Scientist: The target is a putative DNA-binding domain-containing protein from unclassified Gammaproteobacteria.

Target sequence: MTSLKILQNRFQKNILNNNSDIEKSILSSKNLSASEQMQIYQNSYSERIILAMMQDFPTLCDSIGESAFRSLVIDYLKEFPSTNFNLRYVGKNLGKFILQKDKSFIKFANLAKQEYAEIIQSQ

Starting minibinder: SNFNRKKKSDFLHKVDKIAMKELKKLPKVSGKKVLKKFEKEAKELAKKEGFSEDDLKDSIDEMRFILN

Predicted starting complex, target first:
């Protein structure tokens, strides 16, 4: 299933089940503000980046678990948003970010640096 | 192959940037005009880079849902 289809299924499920305040607002109101429309798209966009990064950092994701990996990437993208046209570079600063959060995470920071190098060098 | 997956992922990333550019025009430009412009530009990009309208289906469906 593509990352977009995963997000669309989650979004549609949330609308039907009213699992978040934003999605509940969509169900109860037919008049979305421009800010709300942009925010809905930005959420889908962020999920696509998270799924791409799971593919780029499979060993790190397996080591800390998917839930922790998703949280890490959400926080990471707040500090290092993607600005490049090519998505392969999005993880460039992940190892640096992990180490900045907590120096005791040096093992995970080094794993992230290794996996990023493999993406840039092998492809 | 991994090369082909990366090429499509890079293409869809460009489509996302077009979508966000067009959404920034709201509310001054109507949602109908935003959607029409997005579809036109995304289809032109797909043609230029060798992708089909099938490759755009999810992106267009999402924009239609958001702008409906």
């Amino acid at each position: 299933m593509t990352s977009l289809k995963i997000l669309q299924n989650r979004f549609q499920k949330n609308i039907l089940n009213n699992n978040s305040d934003i999605e509940k607002s969509i169900l109860s109101s037919k008049n979305l503000s421009a800010s709300e429309q942009m925010q809905i798209y930005q959420n889908s966009y962020s999920e696509r980046i998270i799924l791409a990064m799971m593919q780029d950092f499979p060993t790190l994701c397996d080591s800390i678990g998917e839930s922790a990996f998703r949280s890490l990437v959400i926080d990471y993208l707040k500090e290092f948003p993607s600005t490049n046209f090519n998505l392969r570079y999005v993880g460039k600063n992940l190892g640096k970010f992990i180490l900045q959060k907590d120096k005791s995470f040096i093992k995970f920071a080094n794993l992230a640096k290794q996996e990023y190098a493999e993406i840039i060098q092998s492809q | 192959s991994n090369f082909n997956r990366k090429k499509k992922s890079d293409f869809l990333h460009k489509v996302d940037k077009i979508a966000m550019k067009e959404l920034k025009k709201l509310p001054k430009v109507s949602g109908k005009k935003v959607l029409k412009k997005f579809e036109k530009e995304a289809k032109e990009l797909a043609k230029k880079e060798g992708f089909s309208e099938d490759d755009l289906k999810d992106s267009i469906d999402e924009m239609r849902f958001i702008l409906n």

Colleague: Nothing here is measured; structures and binding effects alike are computational predictions.

Scientist: Binder Asp58, in helix 3, has no steady target contact. Is the binder weaker or stronger with D58L?

Colleague: Far weaker, by prediction, with no reliable binding pose. The contacts don't explain why. The starting design remains the current lead.

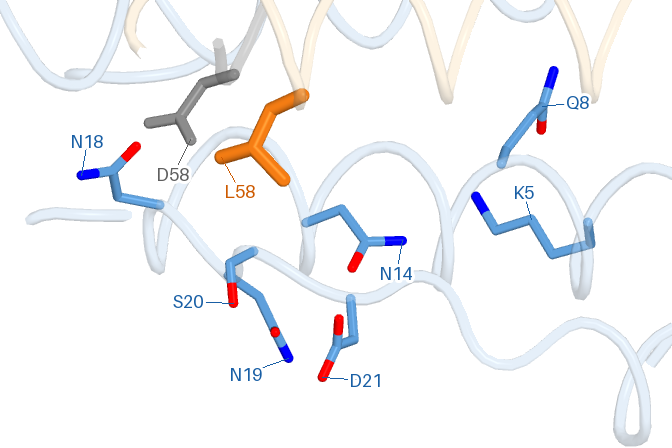
D58L with target residues including Lys5, Gln8 and Asn14; close-ups show old side chains gray, new ones orange and target residues blue. Each close-up shows one of several predicted models, with close polar atoms joined by dashes; the discussion ignores those that don't recur across predictions.

Scientist: Neighboring Ser59 also lacks a steady contact. What does S59T do to affinity?

Colleague: It raises predicted affinity and becomes the current lead. Thr59 rests against target Tyr41, probably because its extra methyl group reaches the ring.

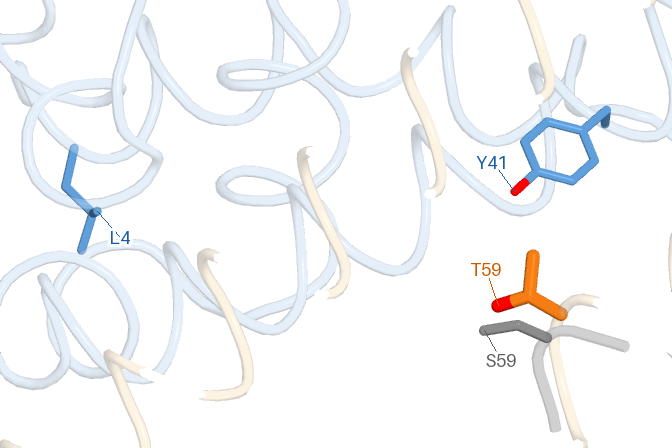
S59T with target Leu4 and Tyr41.

Scientist: Binder Phe3 grazes target Gln123, and Leu67 grazes target Gln37. Our His13, in helix 1, sits against target Tyr45, Phe85 and Leu87. True or false: F3R, H13F and L67I together boost affinity.

Colleague: False; predicted affinity falls sharply, so we drop them. No dependable pose emerges. Phenylalanine lacks histidine's hydrogen-bonding nitrogens, which may matter, but the three effects can't be separated.

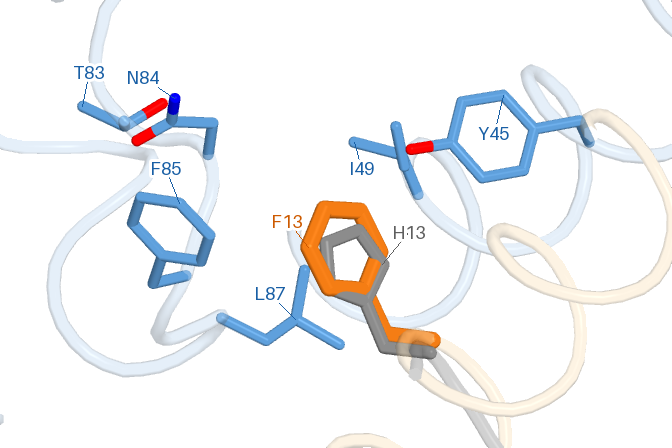
H13F with target residues including Tyr45, Phe85 and Leu87.

Scientist: Binder Asn4 and Ala42 have no steady contacts, and terminal Asn68 brushes target Lys30. Is a variant with N4E, A42V and N68Q likely to gain or lose affinity?

Colleague: Likely to lose a great deal, so the current lead stays. Its placement is uncertain, and the contacts offer no explanation. Valine might disturb the binder's own helix 2.

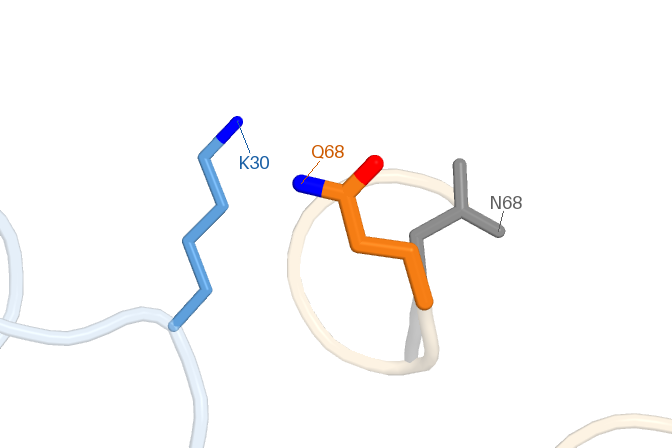
N68Q with target Lys30, the variant overlaid on the earlier design's pose.

Scientist: Now N68Q comes with S9Q and K17M in helix 1. Our Ser9 skims target Leu87, while our Lys17 lies against target Phe85 and hydrogen-bonds to the target backbone at Ser82. Does binding go up, down or stay flat?

Colleague: Up, in the prediction, and all three enter the current lead. Gln9 hydrogen-bonds to target Gln55, Met17 contacts target Thr83 and Phe85, and His13 gains a hydrogen bond to target Tyr45. Gln68 has no steady partner. Glutamine's longer reach at position 9 plausibly helps, though no substitution is isolated.

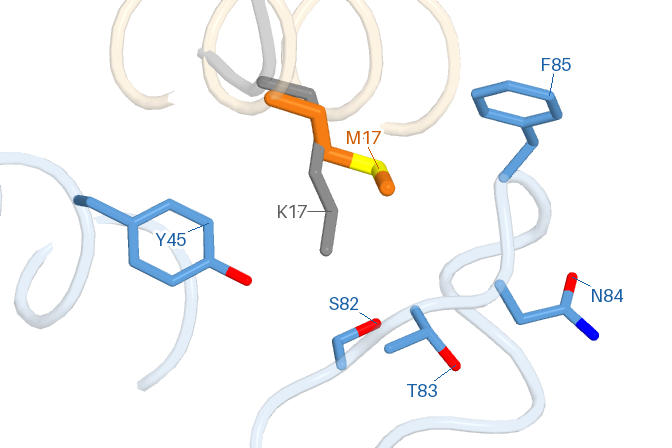
K17M with target residues including Ser82, Thr83 and Phe85.

Scientist: Binder Asp54, in helix 3, makes no lasting target contact. Which binds more strongly, D54E or the current lead?

Colleague: Neither; they look equivalent in the prediction, so we keep Asp54. Glutamate finds no partner either, and preserving the charge away from the interface probably changes little.

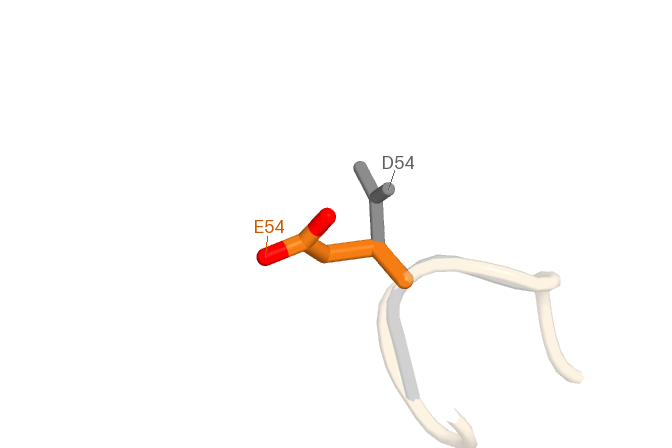
D54E, with the old binder overlaid on the new pose and no target residue close enough to draw.

Scientist: In helix 1, Arg5 hydrogen-bonds to target Gln55, and Leu23 lies against target Met38 and Tyr41. Our Asp16 touches target Tyr45, hydrogen-bonds to target Tyr41 and forms a salt bridge with target Arg48. Weaker or stronger with R5L, D16K and L23Y?

Colleague: Much weaker, as modelled, and we discard them. There is no trustworthy pose. Lysine would put positive charge beside target Arg48, but losing Arg5's hydrogen bond or crowding position 23 could also contribute.

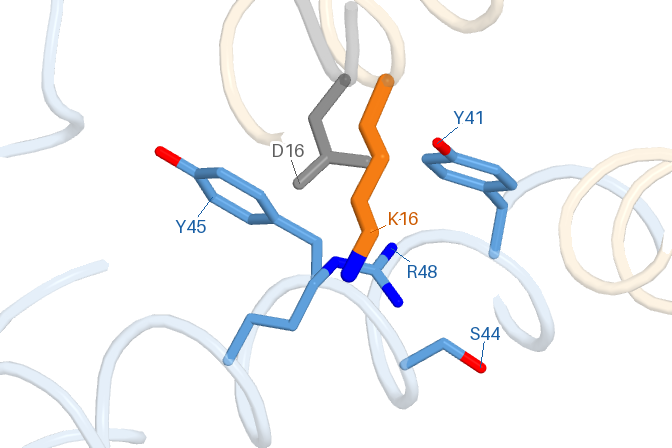
D16K with target Tyr41, Ser44, Tyr45 and Arg48, the variant overlaid on the earlier design's pose.

Scientist: Our Arg5 bonds to target Gln55, whereas our Val15 and Leu67 only graze target Tyr41 and Gln37, respectively. What do R5K, V15M and L67I do to affinity?

Colleague: They reduce predicted affinity and are left behind. All three new residues merely brush those partners. Our His13 loses its bond to target Tyr45, and our Leu26 leaves target Ala34. Lysine may be a poor stand-in for arginine's longer, branched set of hydrogen-bond donors.

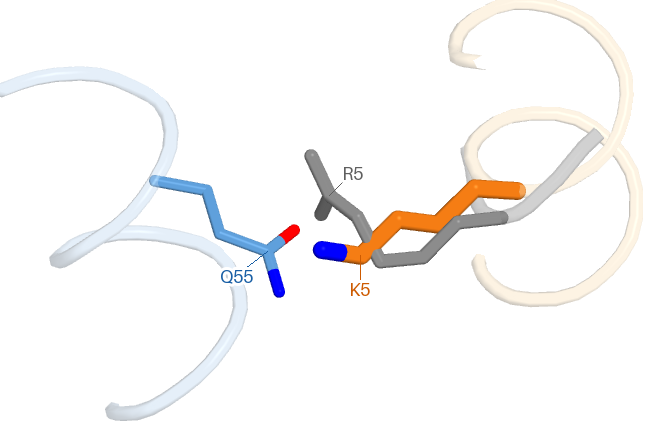
R5K with target Gln55, the old binder overlaid on the new pose.

Scientist: Binder Gln9 hydrogen-bonds to target Gln55, and His13 to target Tyr45, Ser82 and the Asn84 backbone. Our Glu62, in helix 3, touches target Tyr41 and bonds to target Ser44. True or false: Q9H, H13Q and E62F improve affinity.

Colleague: False; computed affinity drops steeply, and the current lead stands. The pose is unresolved. Disturbing three hydrogen-bonding positions at once is a plausible cause.

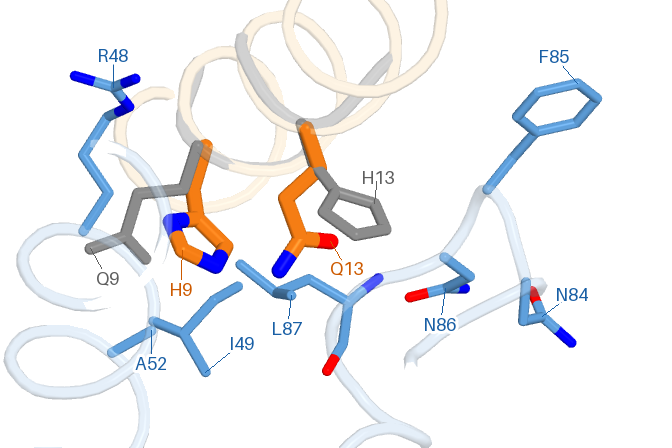
H13Q and Q9H with target residues including Ala52, Asn84 and Leu87, the variant overlaid on the earlier design's pose.

Scientist: Binder Ala19, Glu62 and Ile66 all touch target Tyr41. Ile66 also contacts target Ile40 and Gln37, bonding to the latter through its backbone. Should A19V, E62N and I66V gain or lose affinity?

Colleague: They are expected to lose heavily, so none is kept. No convincing pose appears. Enlarging one neighbor of target Tyr41 while shortening two others may spoil the fit around its ring.

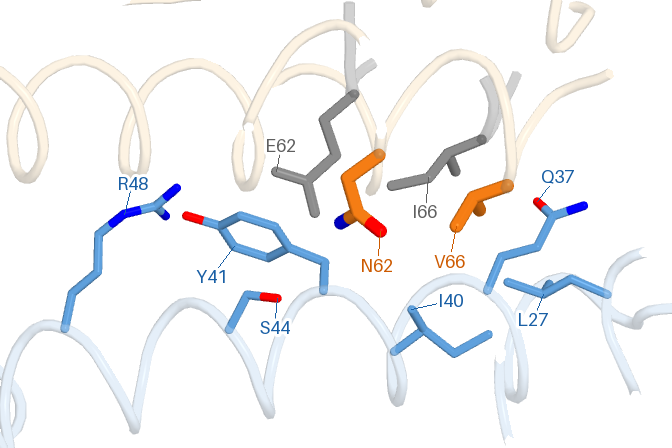
I66V and E62N with target residues including Gln37, Ile40, Tyr41 and Ser44.

Scientist: Take D16I alone, replacing the aspartate that bonds to target Tyr41 and Arg48. Up, down or flat?

Colleague: Far down, by prediction, with no credible pose; Asp16 stays. Isoleucine can supply neither the hydrogen bond nor the salt bridge. This site apparently needs a carboxylate, which also fits the variant containing D16K.

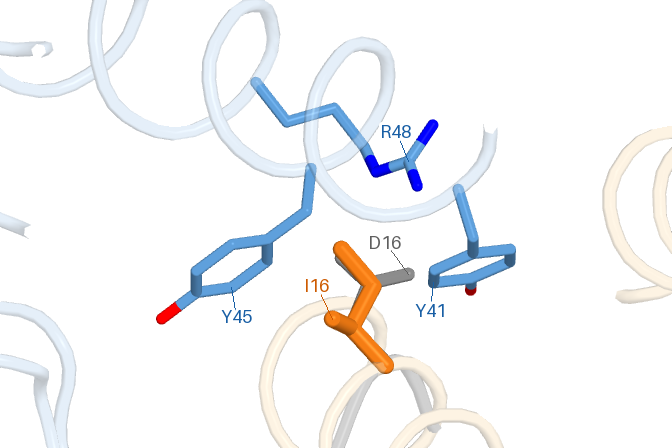
D16I with target Tyr41, Tyr45 and Arg48, the variant overlaid on the earlier design's pose.

Scientist: Binder Lys6 forms a salt bridge with target Asp56, while Arg5 and Glu62 bond to target Gln55 and Ser44, respectively. How does R5K with K6Q and E62D rank against the current lead?

Colleague: The current lead is predicted to bind more strongly and stays. Lys5 and Gln6 only skim target Gln55, and the salt bridge disappears. Asp62 still bonds to target Ser44 but leaves target Tyr41. Our Asp16 gains packing against target Arg48, while His13 loses its bond to target Tyr45. Even conservative substitutions seem to cost useful reach and charge.

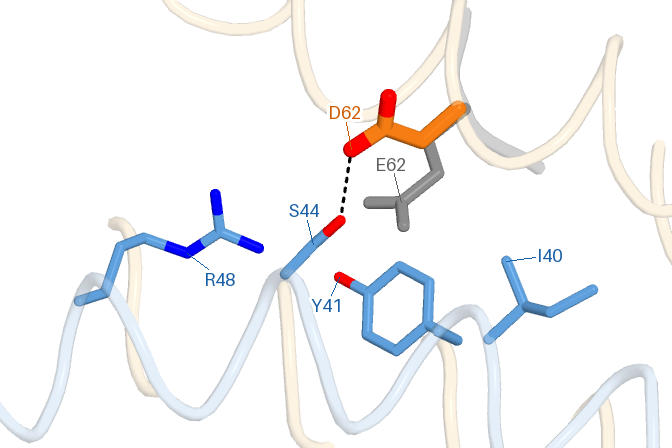
E62D with target Ile40, Tyr41, Ser44 and Arg48.

Scientist: Our Lys14 leans on target Phe85, and our Thr59 and Glu62 on target Tyr41. Weaker or stronger with K14Y, T59F and E62A?

Colleague: Predicted to be far weaker, so they are dropped. The binder has no well-defined placement. Phenylalanine might crowd target Tyr41, and alanine cannot keep Glu62's bond to target Ser44, but neither effect is isolated.

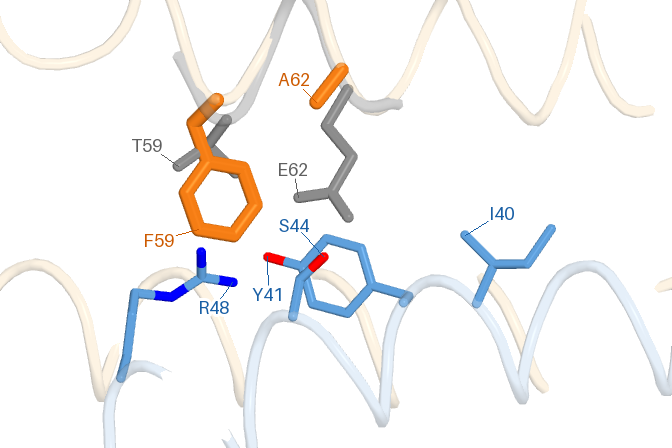
E62A and T59F with target Ile40, Tyr41, Ser44 and Arg48, the variant overlaid on the earlier design's pose.

Scientist: What does E62R alone do to affinity, replacing that partner of target Tyr41 and Ser44?

Colleague: It lowers predicted affinity, so Glu62 stays. Arginine touches both residues but lacks the hydrogen bond. Our Leu12 and Asp16 gain packing against target Arg48, while His13 loses its bonds to target Tyr45 and Ser82. Positive charge near target Arg48 is probably unfavorable.

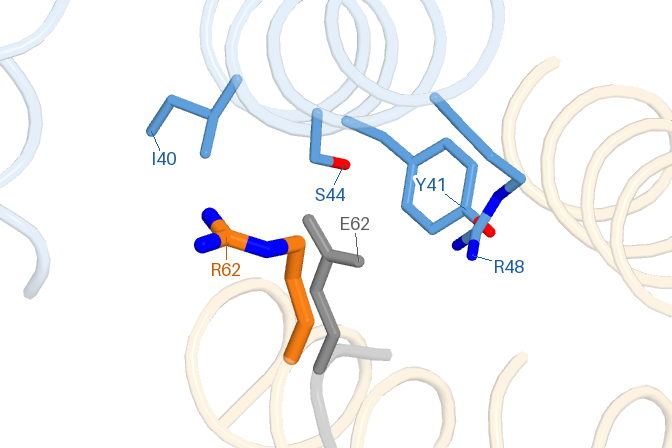
E62R with target Ile40, Tyr41, Ser44 and Arg48.

Scientist: Binder Met17 contacts target Thr83 and Phe85, Leu56 has no steady contact, and Thr59 touches target Tyr41. True or false: M17K, L56I and T59N boost affinity.

Colleague: True, predicted affinity rises, and this becomes the current lead. The restored Lys17 bonds to the target backbone at Thr83, Asn59 hydrogen-bonds to target Tyr41, and Ile56 has no steady partner. Our Arg5 gains a salt bridge with target Asp56, and our Lys6 and Phe3 settle against target Asp56 and Gln123, respectively. The new polar bonds may outweigh the loss of one His13 bond to target Ser82 and of Lys14's contact with target Phe85, but the credit can't be divided.

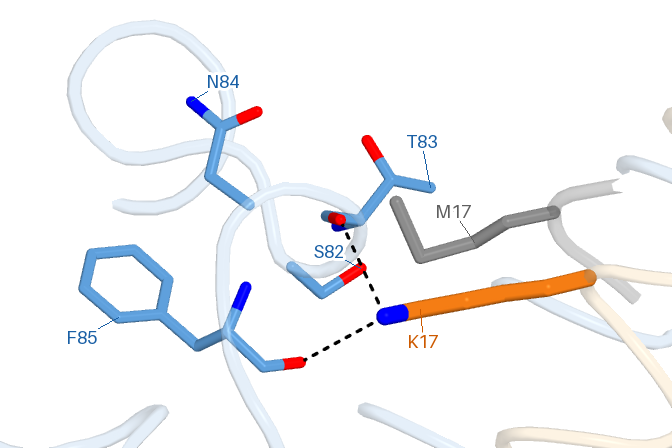
M17K with target Ser82, Thr83, Asn84 and Phe85.

Scientist: Binder Leu67, near the end of helix 3, hardly reaches target Gln37. Is L67F likely to gain or lose affinity?

Colleague: Likely to lose, so Leu67 stays. Phenylalanine does press against target Gln37, but our Ile66 loses its backbone bond to that residue. Our Met20 trades target Tyr45 for Gln42, and our Lys6 meets target Arg88. The larger ring may shift the binder enough to cost more than it adds.

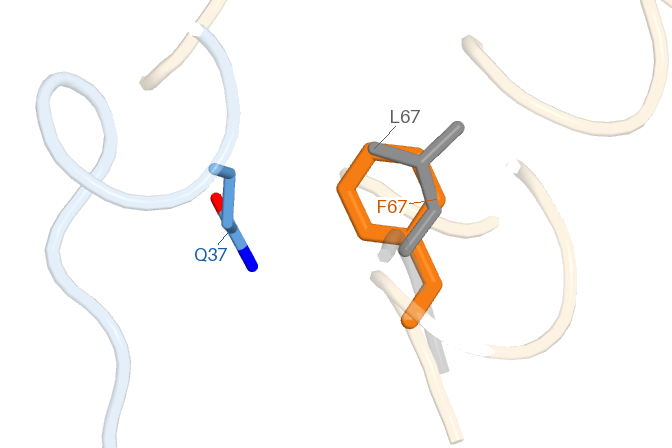
L67F with target Gln37.

Scientist: Which design comes out best overall?

Colleague: The current lead, carrying S9Q, L56I, S59N and N68Q relative to the start. It has a confidently modelled interface and far stronger predicted binding.

Final sequence: SNFNRKKKQDFLHKVDKIAMKELKKLPKVSGKKVLKKFEKEAKELAKKEGFSEDDIKDNIDEMRFILQ

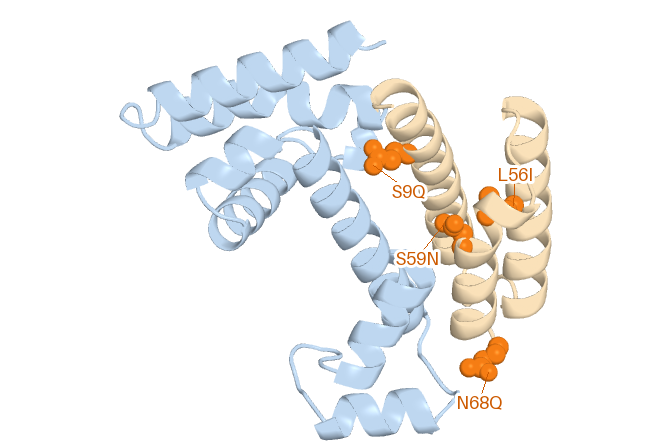
The whole final complex, with the target pale blue, the binder pale orange and side chains differing from the start as orange spheres.

Scientist: What does this target want from a binder?

Colleague: The predictions favor a close fit around target Tyr41, with nonpolar packing from binder Ala19, Met20, Leu23, Met63 and Ile66, and a modest polar side chain such as asparagine at position 59. Binder Asp16 and Glu62 supply negative charge beside target Arg48 and hydrogen bonds to target Tyr41 and Ser44, respectively.

They also favor positive Arg5 and Lys6 facing target Asp56, Gln9 reaching target Gln55, and Asp10, His13 and Lys17 bonding to the target backbone between Ser82 and Arg88, though support for these comes from contacts and combined substitutions.

The predictions argue against a hydrophobic residue at binder position 16, positive charge at 62 and an aromatic ring at 67. D58L also cautions against assuming that a position without steady contacts is free to change.